A minibinder against a matrin-type domain-containing protein from Enterobacterales

Target sequence: MALKRDKHDAVFSELVRERTNWCCDYCGNYFHHDHGNLHCSHFKSRRYKATRYHPFNAFAHCAGCHRKLGEDPYEFTIHANITYGEMTIDRVAHLAAVPIRLKPWQMDEIYQHMKTERKRLRELRAGGNIWRIEFTLPDWYQEGITYRMGEAA

Starting binder sequence: MTEFEELFQEVFRELQKEEEIEPLKGPLAPEFYFKARNFLLRVYVENGGKISREEMMKLMREEYEKFIR

Here is the predicted structure of the unmutated complex.
Amino acid sequence: MALKRDKHDAVFSELVRERTNWCCDYCGNYFHHDHGNLHCSHFKSRRYKATRYHPFNAFAHCAGCHRKLGEDPYEFTIHANITYGEMTIDRVAHLAAVPIRLKPWQMDEIYQHMKTERKRLRELRAGGNIWRIEFTLPDWYQEGITYRMGEAA
Amino acid sequence: MTEFEELFQEVFRELQKEEEIEPLKGPLAPEFYFKARNFLLRVYVENGGKISREEMMKLMREEYEKFIR
């Protein structure tokens, strides 16, 4: 059975796909008129809560590329390293292995932050921005990964 | 914003303004933008995190010519 999706997953998926203006991160094809065929693809599984909503653990992949990269973990790793850099992807992989508990107010803060980012991206697109538009999560969520990497070094 | 992204966007805007690639406006622009970006990012990474402005402009024009054919 697939992992249960909730409102956090829905907004996160929208952000990941809007980040690339509904283009696939791998092949570049445009899917604005075919939203169901552009997926939010995770490098480290959604089951790992520390990276489930991490912007650098996710990609917009069309259905074909999503299947291809899911069947070829070596190629997916190359793609991820090119996209975000080896240091960043290594940090994401390390963080994914560390269990965390997110309290209800932390989950709500994540959700509200993502909704604010969604509004910002939508406004930029309405204003004519066609570029890649990065989004963030709360600093304590994203900085936790950066902080842990600094301690390990 | 990364050094790659800053340079890429600067070069892309120059190409648009020079009107050498007129079809970049409208619905086709996102697809070309991201296809060119994906290609040039790979070149950048494979070259050890380096690409000159002149090389990026040259490669972007070449990718555009392929895109419109």

The site consists of target loop residues between N21 and Y30, another loop at I130 to R132, and a helical patch around I82. The 69-residue binder meets it mainly through its second helix, while F12 of its first helix rests on the target's W131. All structures and effects on binding described here are computed, not measured. Each mutant is made from, and compared with, the best design so far, called the working design.

1. With E31->V, the working design is predicted to remain by far the better binder. E31, in the binder's second helix, lies against target N29 and Y30; with valine, no reliable binding arrangement emerges. A short, branched side chain may lack the reach and polar tip this loop suits, and it is less comfortable in a helix.

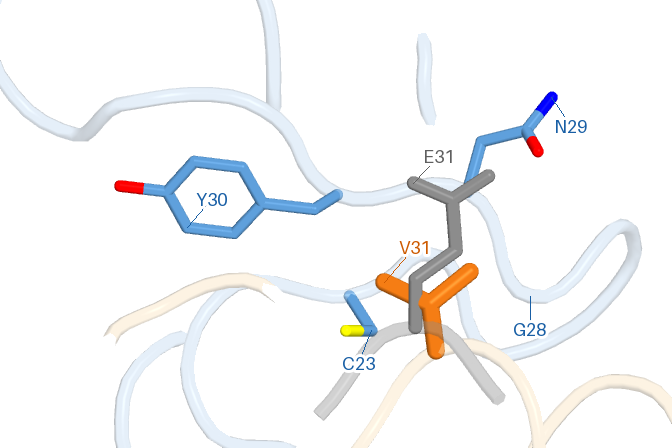
E31->V beside target C23, G28, N29 and Y30, with the old side chain gray, the new one orange and target residues blue. Each close-up shows one of several predicted models, with close polar atoms joined by dashes; only those that persist from model to model count as bonds in the text.

2. Applied to this binder, N38->D is predicted to be severely detrimental to binding. N38, two turns along the helix, hydrogen-bonds to the target backbone at D25 and Y26. The mutant cannot be placed with confidence. Aspartate keeps the shape of asparagine but brings a negative charge, plausibly unwelcome beside backbone carbonyls and the acidic D25.

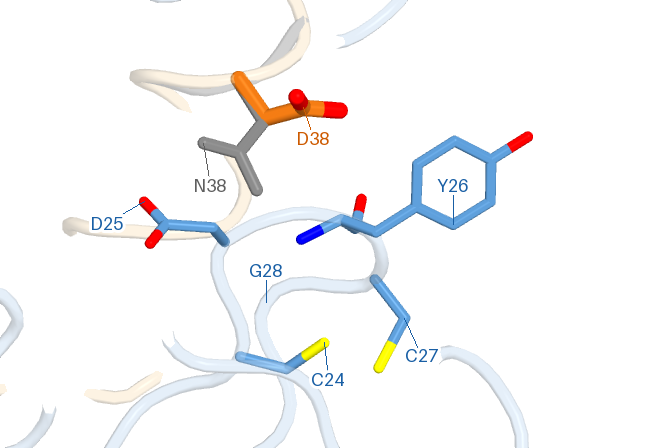
N38->D, laid onto the earlier design's pose, near target C24 to G28.

3. Checked in silico, F34->L looks like a major downgrade. The binder's F34 sits between the target loops, touching T20, C23, W131 and R132. Leucine is also hydrophobic, yet leaves the complex uncertain, so the contacts cannot show what goes wrong. Evidently, in this prediction, hydrophobicity alone does not satisfy the position.

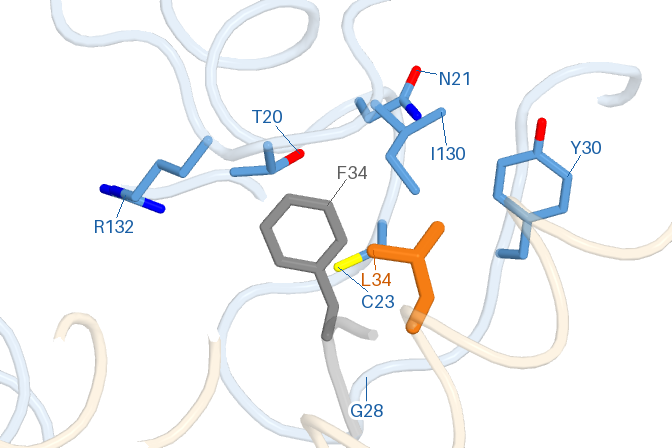
F34->L among target T20, N21, C23, G28, Y30, I130 and R132.

4. The R37->L mutant's modelled binding falls far below that of the working design. The binder's R37 lies close to target R132, a pairing of positive charges that would ordinarily repel. Leucine removes that pairing, but no dependable complex results. The arginine may contribute something that its listed neighbor does not reveal.

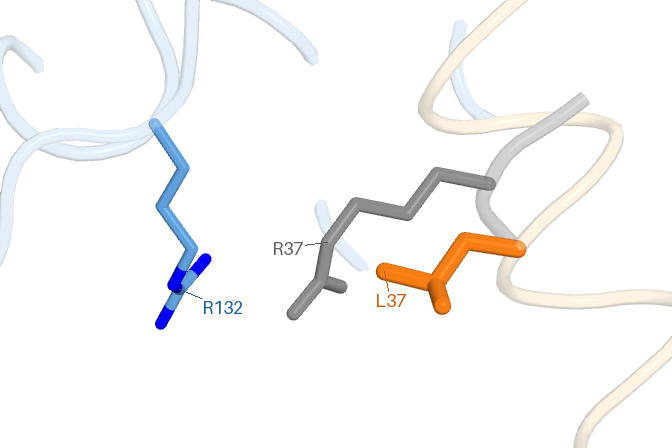
R37->L next to target R132.

5. With L41->I, affinity is expected to drop sharply. The binder's L41 makes a hydrophobic contact with target I82, and the mutant has no well-defined bound position. The two side chains are isomers, which points to shape: isoleucine branches nearer the backbone and may fit this patch less well.

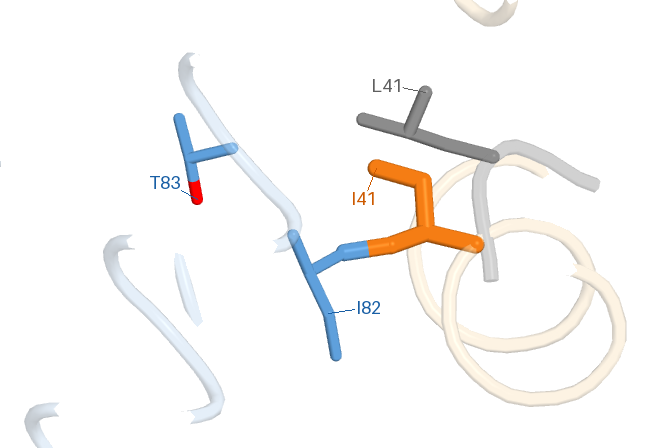
L41->I facing target I82 and T83.

6. If E31->Q is made, the mutant is predicted to outperform the working design. Glutamine keeps the contacts with target N29 and Y30 and adds a hydrogen bond to the Y30 backbone, while the binder's K35 gains one to the backbone of target C27. The likely advantage is an amide that has glutamate's reach, unlike valine, and can also donate hydrogen bonds. Q31 joins the working design.

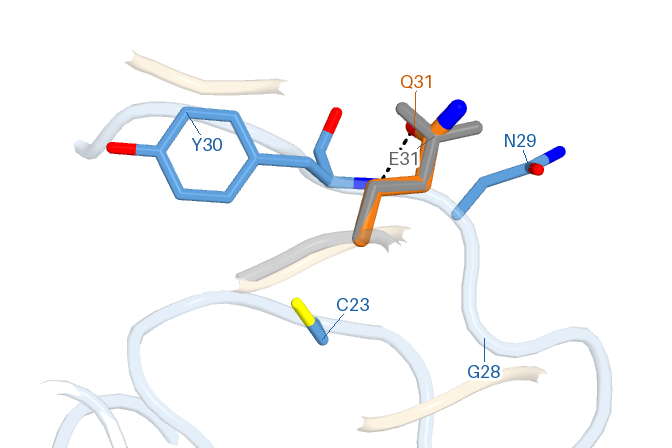
E31->Q beside target C23, G28, N29 and Y30.

7. The edit K35->H is predicted to be very damaging to binding. The binder's K35 lies across target G28 and N29, hydrogen-bonding to N29 and to the C27 backbone. With histidine, the placement of the binder becomes doubtful. A shorter, rigid and mostly uncharged ring probably cannot reach the partners that lysine's flexible amine serves.

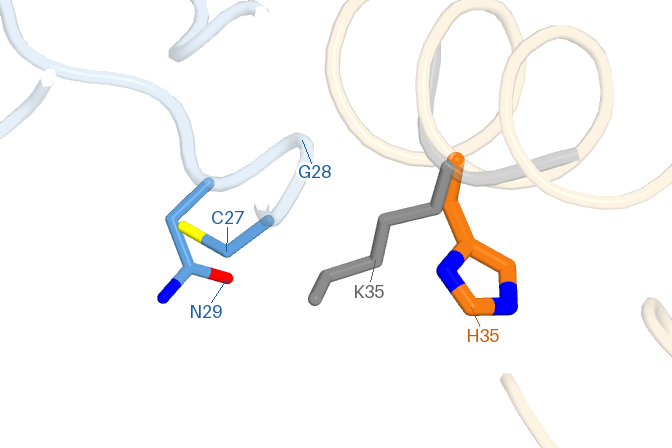
K35->H, laid onto the earlier design's pose, near target C27, G28 and N29.

8. In the computed comparison, P30->I looks like a wash. Near the start of the binder's second helix, P30 touches target N21 and Y30. Isoleucine keeps both and also reaches target I130, but farther along the binder R42 loses a salt bridge that it makes to target E75 in the working design. Gain and loss may cancel, and proline stays.

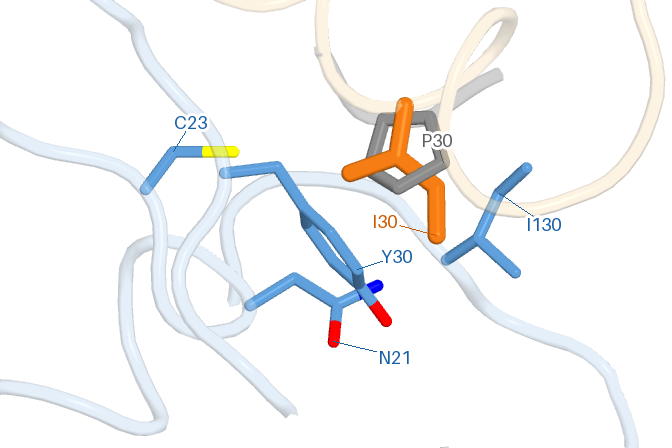
P30->I among target N21, C23, Y30 and I130.

9. The L41->H mutant is predicted to underperform the working design by a wide margin. Leucine's contact with target I82 gives way to an unresolved binding arrangement. A flat, polar ring is presumably a poor partner for an aliphatic surface. Taken with the isoleucine result, this suggests that both leucine's hydrophobicity and its shape matter.

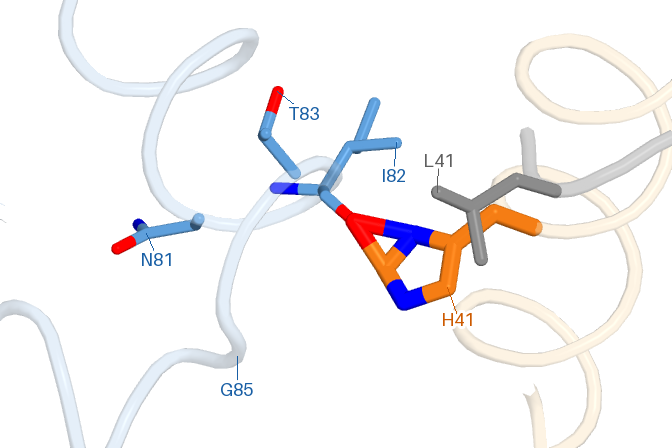
L41->H near target N81, I82, T83 and G85.

10. With N38->E, predicted affinity decreases steeply. In the working design, N38 hydrogen-bonds to the backbone of target D25; glutamate loses that bond and only grazes D25 and Y26. Acidic side chains of two lengths have now fared badly here, which makes charge a likelier cause than reach.

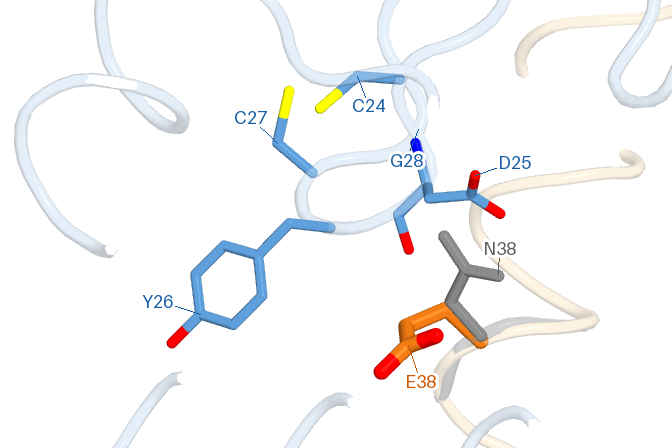
N38->E near target C24 to G28.

11. Should Y33->Q be made, the working design is expected to stay much the stronger binder. The binder's Y33 rests against target W131, as does F12 from the first helix. The glutamine mutant yields no trustworthy complex. A broad aromatic face probably covers the tryptophan in a way that a slender polar side chain cannot.

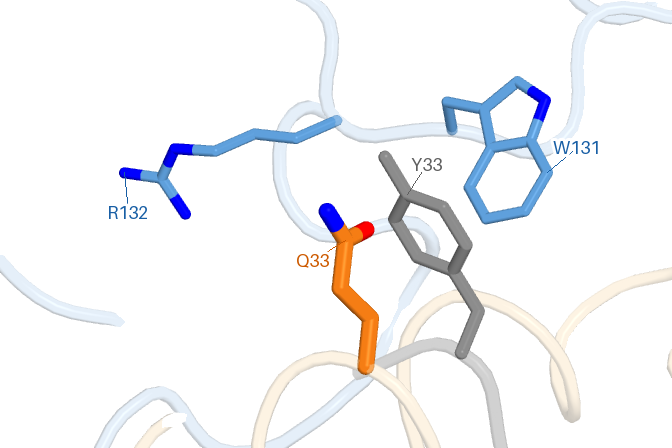
Y33->Q beside target W131 and R132.

12. Applied to the working design, A29->G is predicted to be detrimental to binding. The binder's A29 makes only a glancing contact with target I130, and glycine does the same, so the contacts do not explain the decline. Glycine's extra flexibility may loosen the start of the second helix.

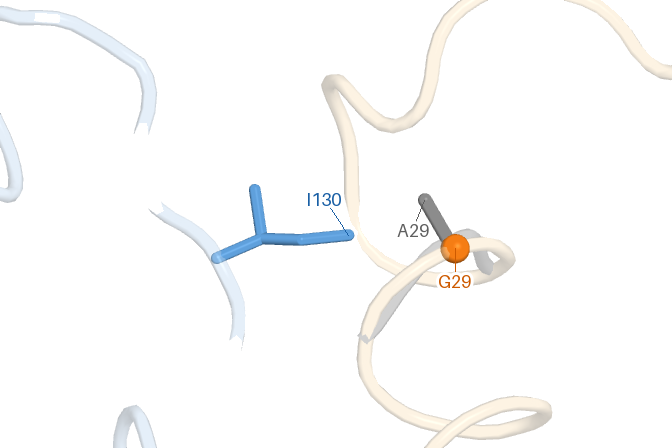
A29->G near target I130.

13. Checked computationally, R42->G looks like a large downgrade. The binder's R42 forms a salt bridge with target E75 and lies against I82; glycine loses the bridge and nearly all of the I82 contact. Since P30->I shed the same bridge at no net cost, lost packing and a destabilized helix may be the more important causes.

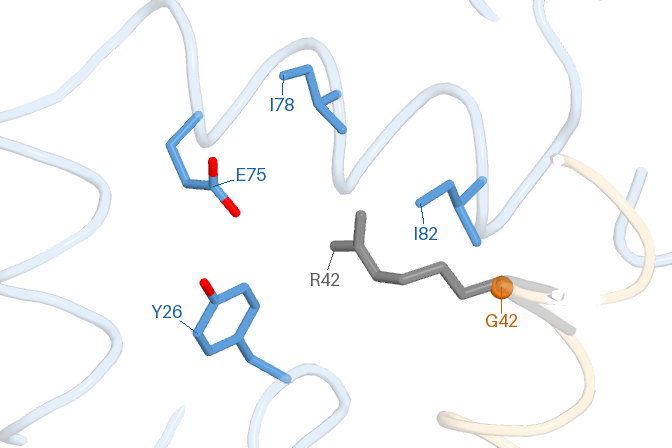
R42->G near target Y26, E75, I78 and I82.

14. The F34->S mutant's predicted binding surpasses that of the working design. Serine gives up phenylalanine's contacts with target T20, W131 and R132, keeps C23 and adds G28. Elsewhere on the binder, Y33 gains a hydrogen bond to the backbone of target R132, and R42 loses its bridge to E75. A small residue may let the helix settle against the loops in a way that leucine would not, although leucine was tried before Q31 was present. S34 is carried forward.

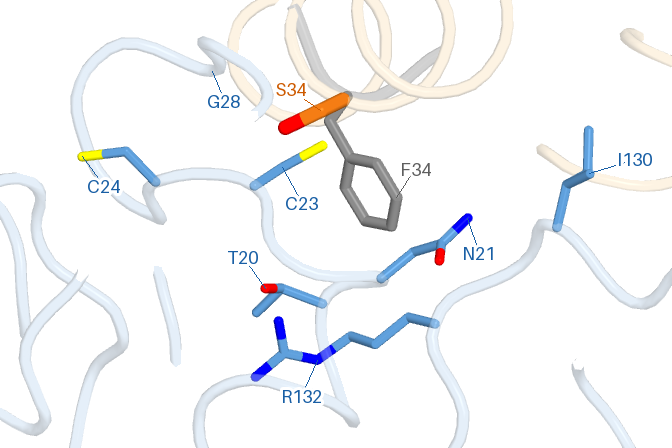
F34->S among target T20, N21, C23, C24, G28, I130 and R132.

15. With R37->E, affinity is predicted to fall a long way. Reversing the charge might offer target R132 a salt bridge, but glutamate scarcely reaches it. The binder's Y33 also loses its bond to the R132 backbone, while its F8 comes against target W131. With leucine also disfavored, arginine may help hold the local geometry, though the contacts do not show how.

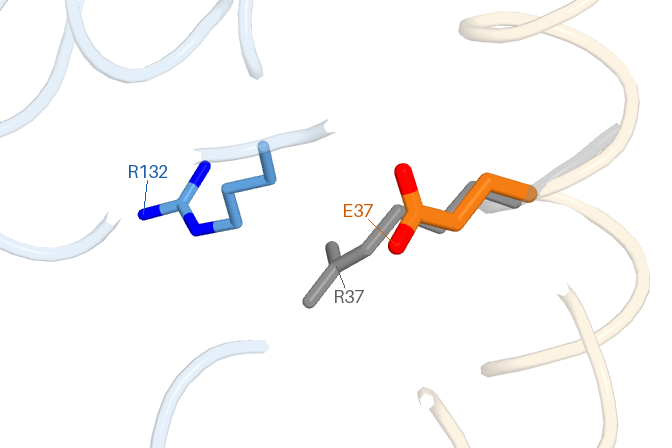
R37->E next to target R132.

16. If K35->M goes ahead, the working design is predicted to remain far superior. Methionine still lies on target G28 but loses lysine's hydrogen bonds to C27 and N29. The binder's Q31 also loses its bond to target Y30, and a new one from S34 to the G28 backbone does not compensate. Methionine has the length and histidine the polarity, but this position appears to need both, as lysine provides.

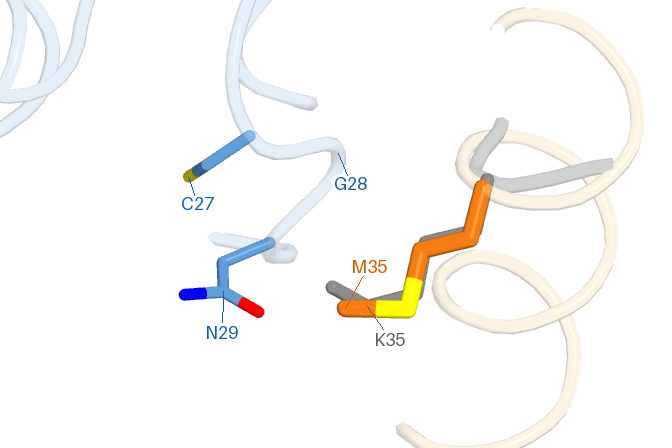
K35->M near target C27, G28 and N29.

17. The edit N38->I is predicted to be beneficial for binding. Asparagine's hydrogen bond to the backbone of target D25 is replaced by isoleucine packing against that residue, so the bond is dispensable in this design. An uncharged side chain that covers the loop seems to suit it, consistent with the poor showing of aspartate and glutamate. The working design takes up I38.

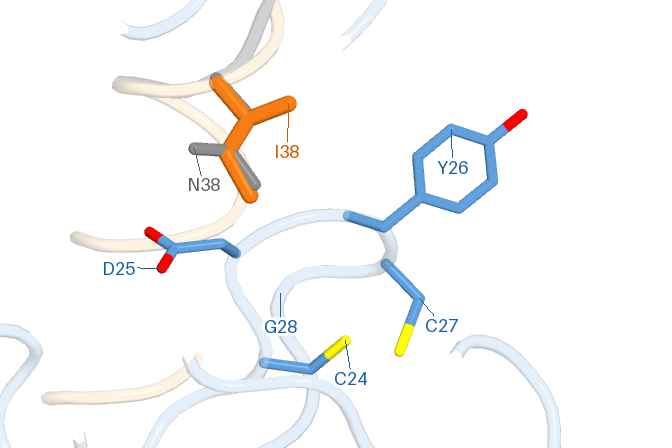
N38->I near target C24 to G28.

18. In silico, V45->L looks like a substantial downgrade. Toward the far end of the binder's second helix, V45 touches target I82, and leucine touches it too. The contacts therefore leave the result unexplained, though the longer side chain may crowd the patch.

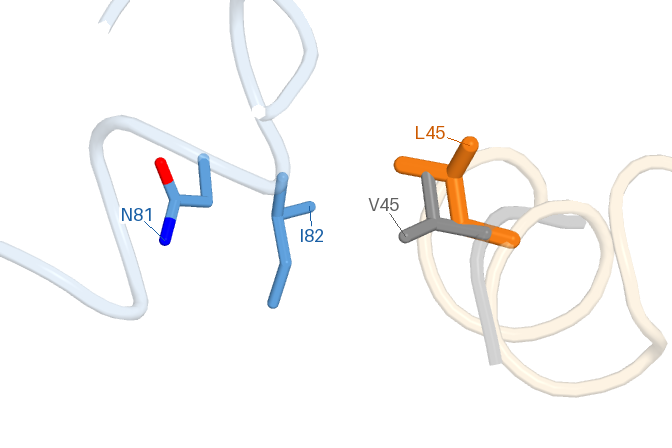
V45->L near target N81 and I82.

The best design overall carries E31->Q, F34->S and N38->I. It is predicted to bind far better than the starting design, and its interface is modelled with confidence.

Final binder sequence: MTEFEELFQEVFRELQKEEEIEPLKGPLAPQFYSKARIFLLRVYVENGGKISREEMMKLMREEYEKFIR

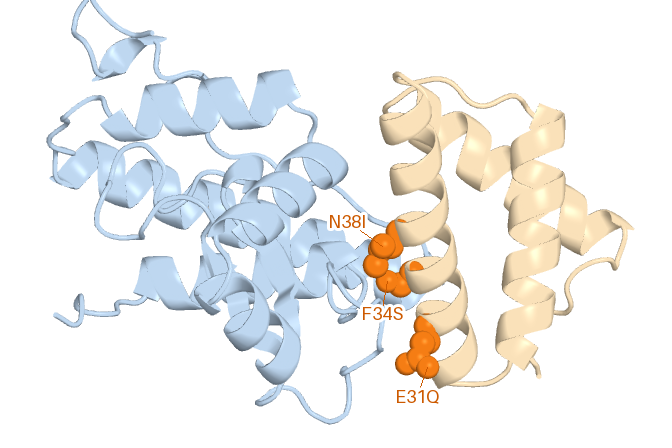
The final complex, with the target pale blue, the binder pale orange and the side chains that differ from the start as orange spheres.

Along the target's C23 to Y30 loop, the predictions favor long hydrogen-bond donors at binder positions 31 and 35: glutamine for the Y30 backbone, and lysine for N29 and the C27 backbone. They favor a small serine at 34, against target C23 and G28, and an uncharged isoleucine at 38, against target D25. They disfavor valine at 31, leucine at 34, histidine or methionine at 35, and either acid at 38.

At target W131 and R132, the predictions favor the aromatic Y33, which is joined on the tryptophan by the binder's untested Q9, F12 and R13. They also prefer arginine at 37 to leucine or glutamate, despite the neighboring positive charge. At target I82, they favor the binder's L41, R42 and V45, and even conservative hydrophobic swaps at 41 and 45 are costly. Binder position 30 accepts proline or isoleucine, whereas glycine is best avoided at 29 and 42.